User: The target is a DUF4097 domain-containing protein from Thermococcus.

Target sequence: MLFEDVREVHLNFVNGRVNVSAWDEDAVKVSYTKHGEVDLIVENMGGKLVINEKPRRKFRFLGIIKAEEGWVEMELKVPRGVPVNARNVNGELIAEGVRFTEVTTVNGEITLRNCEAELMKSVNGEIDAHLRVAGPLEVSTVNGDITVTIEELEGDVNVNCVNGDVTIRLTEFCDARIEAKKVNSDVELIGIPDGIIGTGEFPIRIKTVNGDVRVEII

Starting minibinder: MDLDEIFELLDAAMRAIFNMIDNYLDSGGGGISPEDFVEFVKEFSDEDFEEILDEINEAFFDRR

Backbone model:
């Protein structure tokens, strides 16, 4: 399916295995395979492309309540710079070269390569993001490790983790100032004297409750 | 309840958890040990997210 004149994309799934990539066309390409009983709604509402998993109908027959579990495998190709908002309950999200406004999962992994993001959230799952440019950025987990690699900063970064290890990898081109607050954690800065890289213009604020923090220059 | 309402509940629960962390850090602990605070946050988060997962299960899955 091809959608033209898309200015933003919104994805909402319960059981999704989603692959998003950038391409050099002016249209959004949507390809998906449904497994089991699952329905999608795909609508372009004046340049807002919305892709939602429908609530499943339950029915009662002879005192038995039955609904089949289904899931969606999706491949999405998005023009460069078109913002994507992606939310999924169970399953993985993998992306390359995409600009996200939000990526959220409850039970699942987020893997970003050469992306941009403003907000990443996970309840029970790993966040592994390689960001071309970051800031403003918020990254939050409850139970899960955070690994973020940032090539260049354009604003503040806030990282929040309840239970899990935080690893932040920065280049020499990040004008960063590291500010870590912890309850029950060890913090290690590697190759970052006085917690400052370059001018230190942009704070990277890290708050953890339980788990180790490592920030390093790569 | 639809997906938008479920994700709004998730957002509210996560904000509440991180607000508790901010208040703990800003108060200098308020007389609560780090170990006790970690346990409190874990219990609070487990209760809130279990409720959200129940709403998801009612809207999208059969009960098992």
């Amino acid at each position: 399916m091809l959608f033209e004149d898309v200015r933003e994309v919104h994805l909402n799934f319960v059981n999704g295995r989603v692959n998003v990539s950038a391409w050099d066309e002016d249209a959004v390409k949507v390809s998906y395979t449904k497994h089991g009983e699952v329905d999608l709604i795909v609508e372009n509402m004046g340049g807002k492309l919305v892709i939602n998993e429908k609530p499943r109908r339950k029915f009662r027959f002879l005192g038995i309540i039955k609904a089949e579990e289904g899931w969606v495998e999706m491949e999405l190709k998005v023009p460069r710079g078109v913002p994507v908002n992606a939310r999924n309950v169970n399953g993985e999200l993998i992306a390359e070269g995409v600009r996200f406004t939000e990526v959220t999962t409850v039970n699942g992994e987020i893997t970003l390569r050469n992306c941009e993001a403003e907000l990443m959230k996970s309840v029970n799952g790993e966040i592994d993001a390689h960001l071309r440019v970051a800031g403003p950025l918020e990254v939050s987990t409850v139970n899960g490790d955070i690994t973020v690699t940032i090539e260049e900063l354009e604003g503040d970064v806030n990282v929040n983790c309840v239970n899990g290890d935080v690893t932040i990898r920065l280049t020499e081109f990040c004008d960063a100032r590291i500010e870590a607050k912890k309850v029950n954690s060890d913090v290690e800065l590697i190759g970052i004297p006085d917690g400052i890289i370059g001018t230190g213009e942009f704070p990277i604020r890290i708050k953890t409750v339980n788990g180790d923090v490592r920030v390093e220059i790569i | 309840m639809d997906l938008d309402e479920i994700f709004e509940l998730l957002d509210a629960a996560m904000r509440a958890i991180f607000n508790m962390i901010d208040n703990y850090l800003d108060s200098g602990g308020g007389g609560i040990s780090p170990e006790d605070f970690v346990e409190f946050v874990k219990e609070f988060s487990d209760e809130d997210f279990e409720e959200i997962l129940d709403e998801i299960n009612e809207a999208f899955f059969d009960r098992r």

Reply: Every structure and every effect on binding described here comes from computation, not from measurement.

User: The first trial is V38A, in helix 2 of the binder, where Val38 rests against the target's Val209 and Asn210. What happens?

Reply: Predicted binding is about the same, so the starting design stays. Ala38 leaves Val209 but meets target Asn184 and makes a backbone hydrogen bond to Asn210, which may offset the loss.

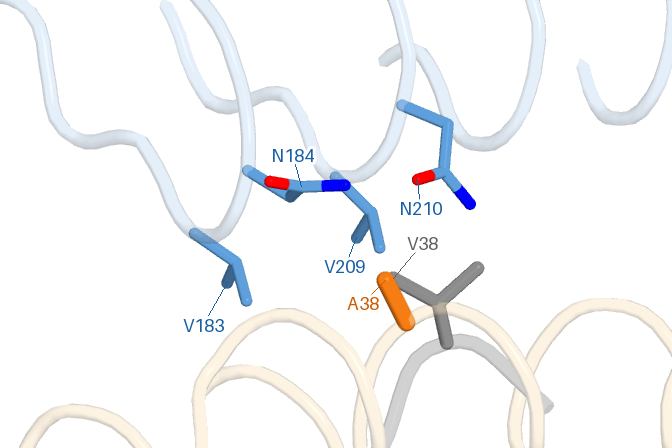
V38A near target Val183, Asn184, Val209 and Asn210, with the old side chain gray, the new one orange and target residues blue. In every panel, a dashed line is a polar contact in that particular model; the text counts only contacts that most of the models share.

User: What about E58N? Binder Glu58, in helix 2, has no stable contact with the target.

Reply: The prediction is essentially unchanged, and the swap is dropped. Asn58 finds no lasting partner either, so the charge here probably matters little.

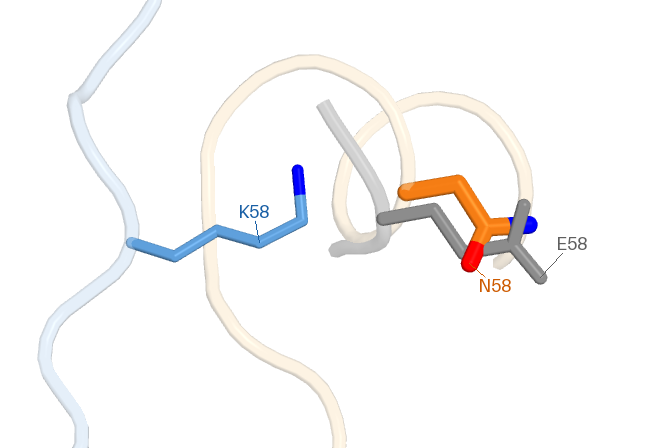
E58N with the target's Lys58.

User: And D11K/F49R/F60M? In helix 1, Asp11 forms a salt bridge with target Lys121 but lies near the like-charged Glu102. In helix 2, Phe49 covers target Val123 and Val142, and Phe60 touches Val14, Lys54 and Pro55.

Reply: This design is predicted to bind more weakly and is discarded. Lys11 pairs with Glu102 but sits against the positive Lys121. Arg49 keeps Val123 and loses Val142, while Met60 touches Val14 and Glu53 and bonds backbone to backbone with Arg56. Putting a charge on the greasy valines may be costly, though the swaps cannot be separated here.

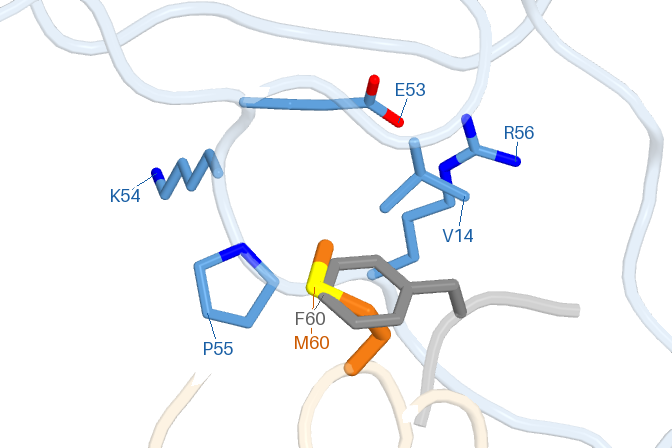
F60M with target Val14, Glu53, Lys54, Pro55 and Arg56.

User: Next is D22W/P34L. Asp22, in helix 1, makes a salt bridge with target Lys207, and Pro34, in helix 2, touches target Val183.

Reply: Weaker binding is predicted, so neither is kept. Trp22 lies against Lys207 but cannot pair with its charge. Leu34 still reaches Val183, but binder Tyr24 loses that residue and binder Val38 loses Val209. The missing salt bridge or the looser packing could be responsible.

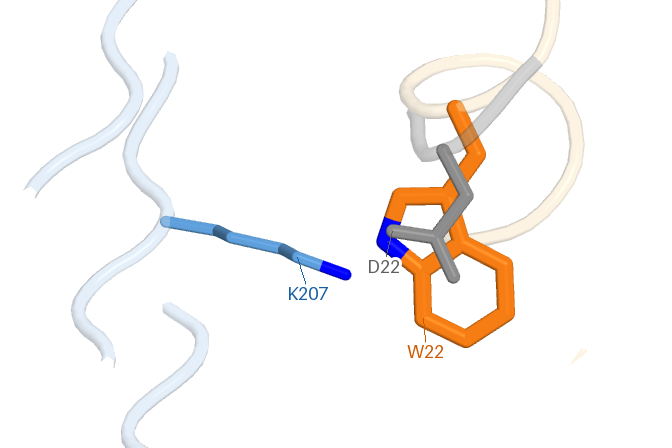
D22W with target Lys207.

User: How does D4W/F61Y fare? Asp4, in helix 1, pairs with target Arg87. Phe61, in helix 2, touches target Val14 and Glu69 and has a backbone hydrogen bond to Lys58.

Reply: It is predicted to bind about as tightly, and the starting design stands. Trp4 only grazes Arg87. Tyr61 keeps Val14 and the backbone bond, loses Glu69 and hydrogen-bonds to Asn15. Either the salt bridge is dispensable or the tyrosine compensates for it.

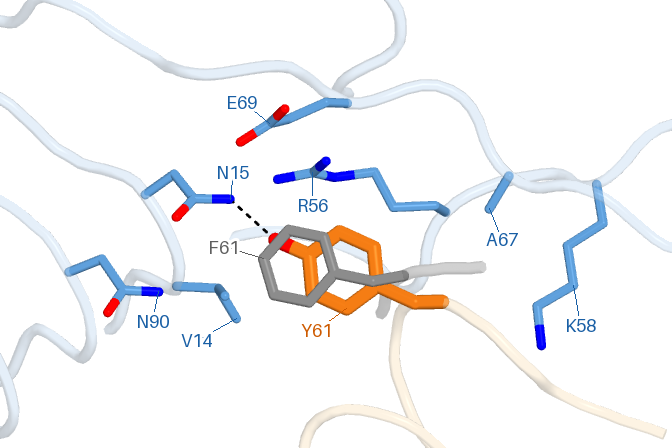
F61Y with target Val14, Asn15, Arg56, Lys58, Ala67, Glu69 and Asn90.

User: What does F60M do alone, replacing the ring that touches target Val14, Lys54 and Pro55?

Reply: Predicted binding hardly moves, and the swap is not adopted. Met60 again contacts Val14, Glu53 and the backbone of Arg56, so a flexible hydrophobic side chain seems adequate. That points to D11K, F49R or both as the trouble in the earlier combination.

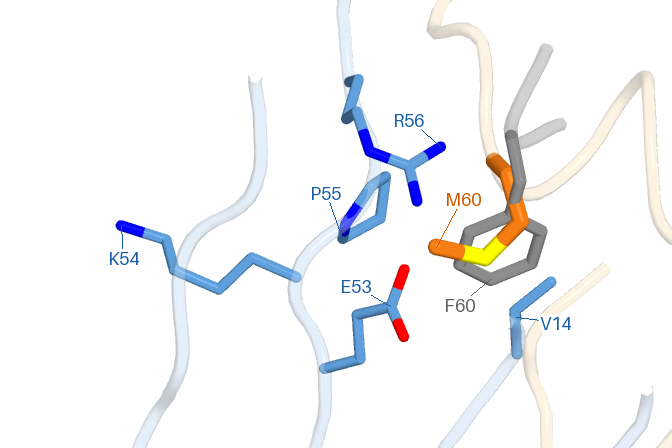
F60M alone, with target Val14, Glu53, Lys54, Pro55 and Arg56.

User: Now Y24F/K42Q/F61Y. Tyr24, in helix 1, lies on target Val183, and Lys42, in helix 2, just brushes target Asn163. Phe61 has its contacts with Val14, Glu69 and Lys58.

Reply: There is no real change in predicted binding, so all three are left behind. Phe24 still covers Val183, suggesting that the hydroxyl is unnecessary. Gln42 hydrogen-bonds to Asn163 and Tyr61 to Asn15, without a net benefit.

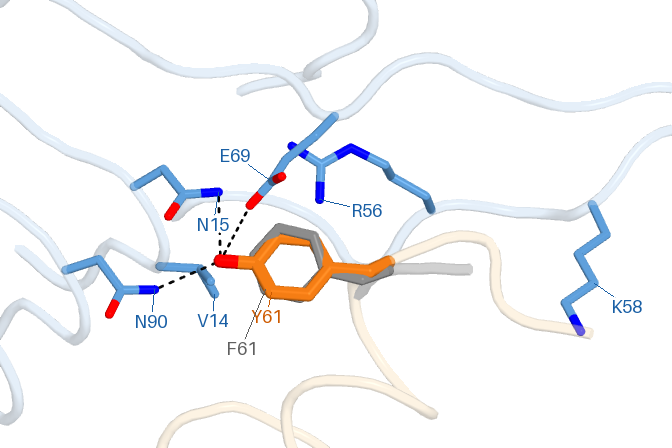
F61Y with target Val14, Asn15, Arg56, Lys58, Glu69 and Asn90.

User: And K42N, at that same lysine skimming target Asn163?

Reply: This one is predicted to bind more tightly and becomes the best design so far. Asn42 hydrogen-bonds to Asn163. Glutamine did too, so the bond alone may not explain the gain. The shorter amide may fit with less loss of freedom, or glutamine's companion swaps may have masked a benefit.

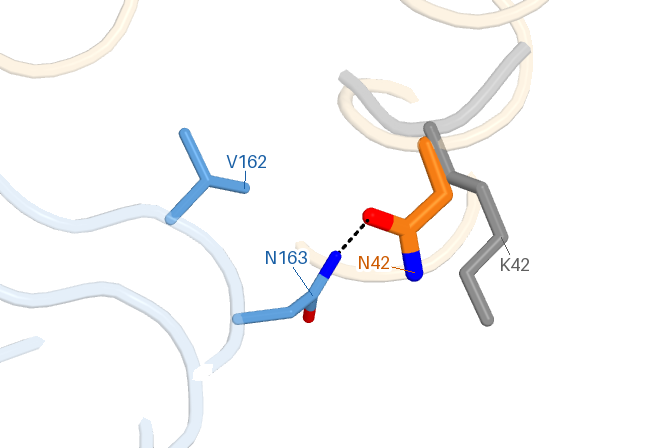
K42N with target Val162 and Asn163.

User: From there, what about I21V/S45A/R63L? Ile21, in helix 1, touches target Val209. Ser45, in helix 2, grazes target Val142, and Arg63, in the binder's tail, has no consistent partner.

Reply: Tighter binding is predicted, and all three join Asn42 in the best design so far. Val21 keeps Val209, Ala45 still only grazes Val142, and Leu63 settles against target Lys58. Elsewhere, binder Phe7 gains Val89 and Leu25 gains Lys182, while Phe61 loses Val14. Removing a positive charge near Lys58 may help, as may alanine's liking for helices, but no swap is tested alone.

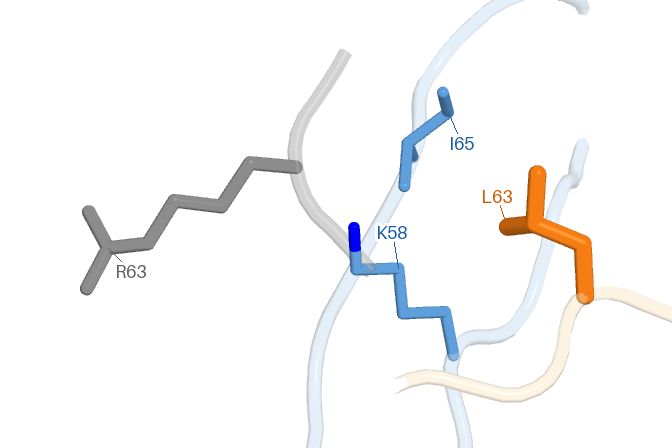
R63L with target Lys58 and Ile65, the old binder laid onto the new pose.

User: The next trial is L3R/F7Y/F18M, all in helix 1. Leu3 touches target Asn12. Phe7 lies across target Arg87, Asn88, Val89 and Thr104, and Phe18 across Asn160, Cys161 and Val162.

Reply: The design is predicted to bind more weakly and is set aside. Arg3 shifts to Asn52 and the backbone of Glu53, Tyr7 loses Asn88 and Val89, and Met18 keeps Asn160 but trades Cys161 and Val162 for Lys207. Reduced hydrophobic coverage is a plausible cause.

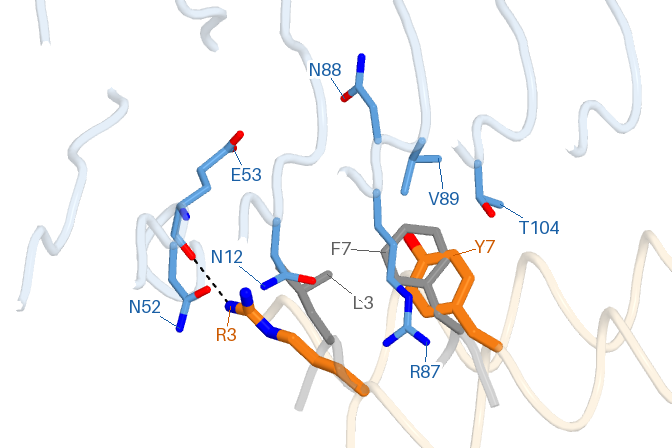
F7Y and L3R with target Asn12, Asn52, Glu53, Arg87, Asn88, Val89 and Thr104.

User: What about F7Y by itself, on that patch of Arg87, Asn88, Val89 and Thr104?

Reply: It too weakens predicted binding, so Phe7 stays. Tyr7 again holds Arg87 and Thr104 but loses Asn88 and Val89. The hydroxyl gains no hydrogen bond to the target and probably pushes the ring out of its seat. This swap could account for at least part of the previous decline.

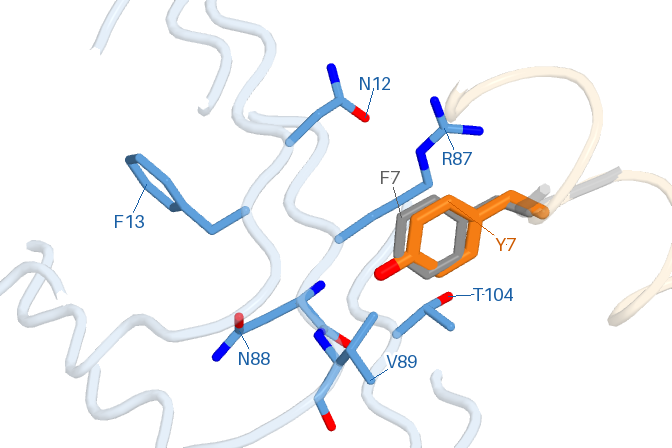
F7Y with target Asn12, Phe13, Arg87, Asn88, Val89 and Thr104.

User: And A12E? Binder Ala12, in helix 1, makes no lasting target contact.

Reply: Binding is predicted to stay level, and the swap is not carried forward. Glu12 also stays clear of the target, which likely explains the tolerance. A new salt bridge between binder Asp26 and target Lys181 brings no evident gain.

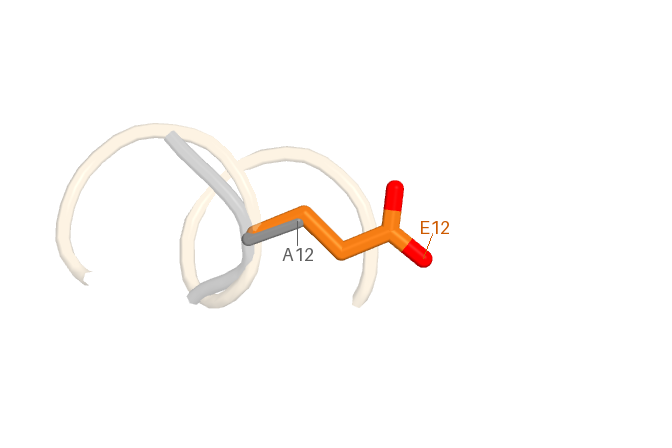
A12E, with no target residue close enough to be drawn.

User: How about L3N, at the leucine beside target Asn12?

Reply: The variant is predicted to bind more weakly, so Leu3 remains. Asn3 still touches Asn12, and the contacts offer little explanation. A polar amide may suit the nearby Phe13 and Val14 less well than leucine does.

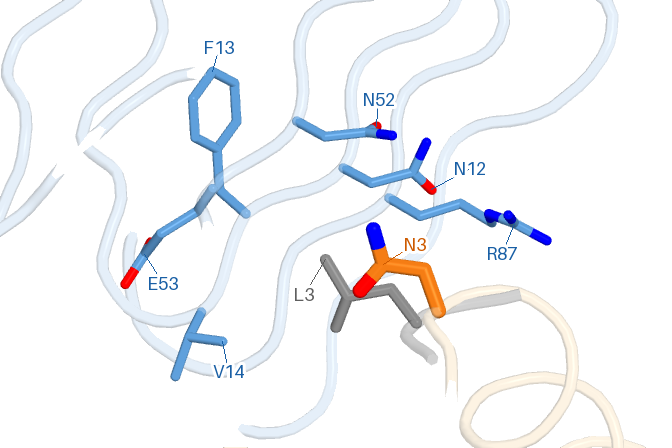
L3N with target Asn12, Phe13, Val14, Asn52, Glu53 and Arg87.

User: Then L25Y, in helix 1, where Leu25 leans on target Lys181 and Lys182?

Reply: Predicted binding is weaker, and the swap is dropped. Yet Tyr25 keeps both lysines, adds Val183 and hydrogen-bonds to the backbone of those residues and Thr208. These contacts do not explain the decline. Perhaps accommodating the ring and stripping water from its hydroxyl cost more than the bonds return.

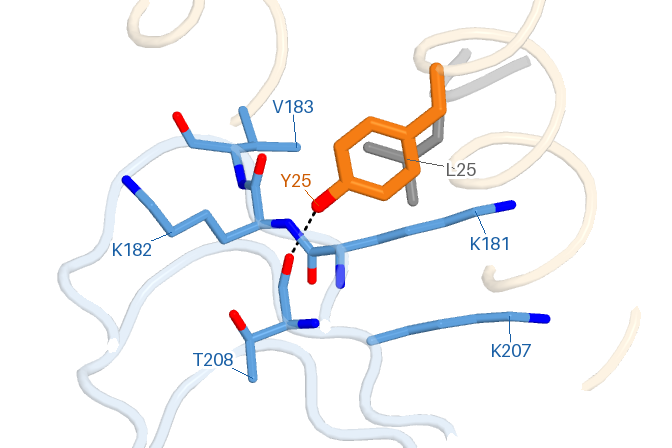
L25Y with target Lys181, Lys182, Val183, Lys207 and Thr208.

User: What happens with L10V/L53Q? Leu10, in helix 1, touches target Val106 and Val123. Binder Leu53, in helix 2, lightly brushes target Val89, Val106 and Asn107.

Reply: The pair is predicted to bind more tightly and is kept. Val10 retains only Val106, and Gln53 merely grazes Asn107. Elsewhere, binder Leu3 gains Phe13 and Val14, and Met14 gains Thr141, while the tail loses backbone bonds to target Lys58. A smaller residue at 10 might let helix 1 settle better, but neither swap can be credited separately.

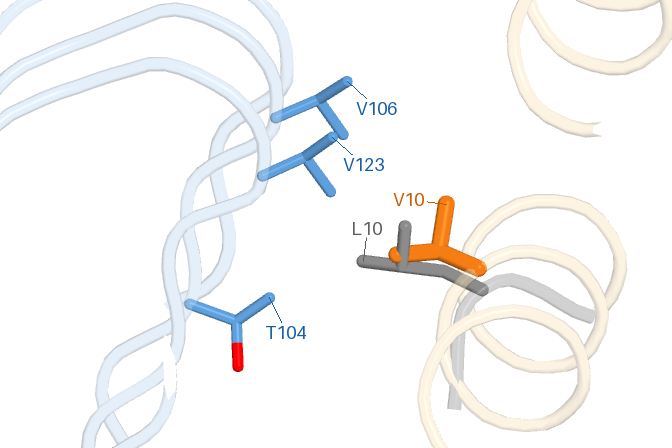
L10V with target Thr104, Val106 and Val123.

User: Which design is best overall?

Reply: The one carrying L10V/I21V/K42N/S45A/L53Q/R63L. It is predicted to bind far more tightly than the starting design, and its interface is modelled with confidence.

Final sequence: MDLDEIFELVDAAMRAIFNMVDNYLDSGGGGISPEDFVEFVNEFADEDFEEIQDEINEAFFDLR

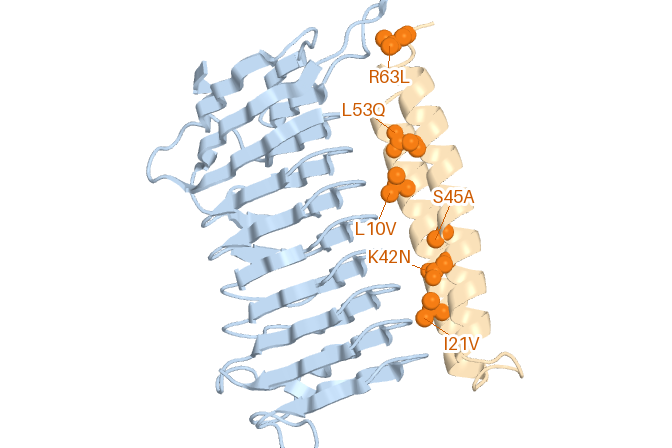
The final complex, with the target pale blue, the binder pale orange and side chains that differ from the start as orange spheres.

User: What does this target want from a binder?

Reply: The predictions favor two helices laying hydrophobic side chains along the target's row of loop valines, from Val14 to Val209. In helix 1, binder Leu3 covers target Asn12 to Val14, Phe7 the patch around Val89, Val10 meets Val106, Met14 spans Val123 and Val142, and Phe18 reaches Val162. Val21 meets Val209, and Tyr24 and Leu25 meet Val183. Helix 2 adds Pro34, Phe37, Val38, Phe49, Ile56, Phe60 and Phe61 along the same row, with some latitude at 38, 60 and 61.

Among polar contacts, the predictions favor asparagine at binder position 42, facing target Asn163. Binder Asp11 and Asp22 pair with target Lys121 and Lys207 and seem worth keeping, although they were replaced only in combinations. Positions 12 and 58 appear tolerant.

They disfavor tyrosine at 7 or 25, asparagine at 3 and, less certainly, arginine at 3 or 49. Close hydrophobic fit seems to count for more than added bulk or extra hydrogen bonds.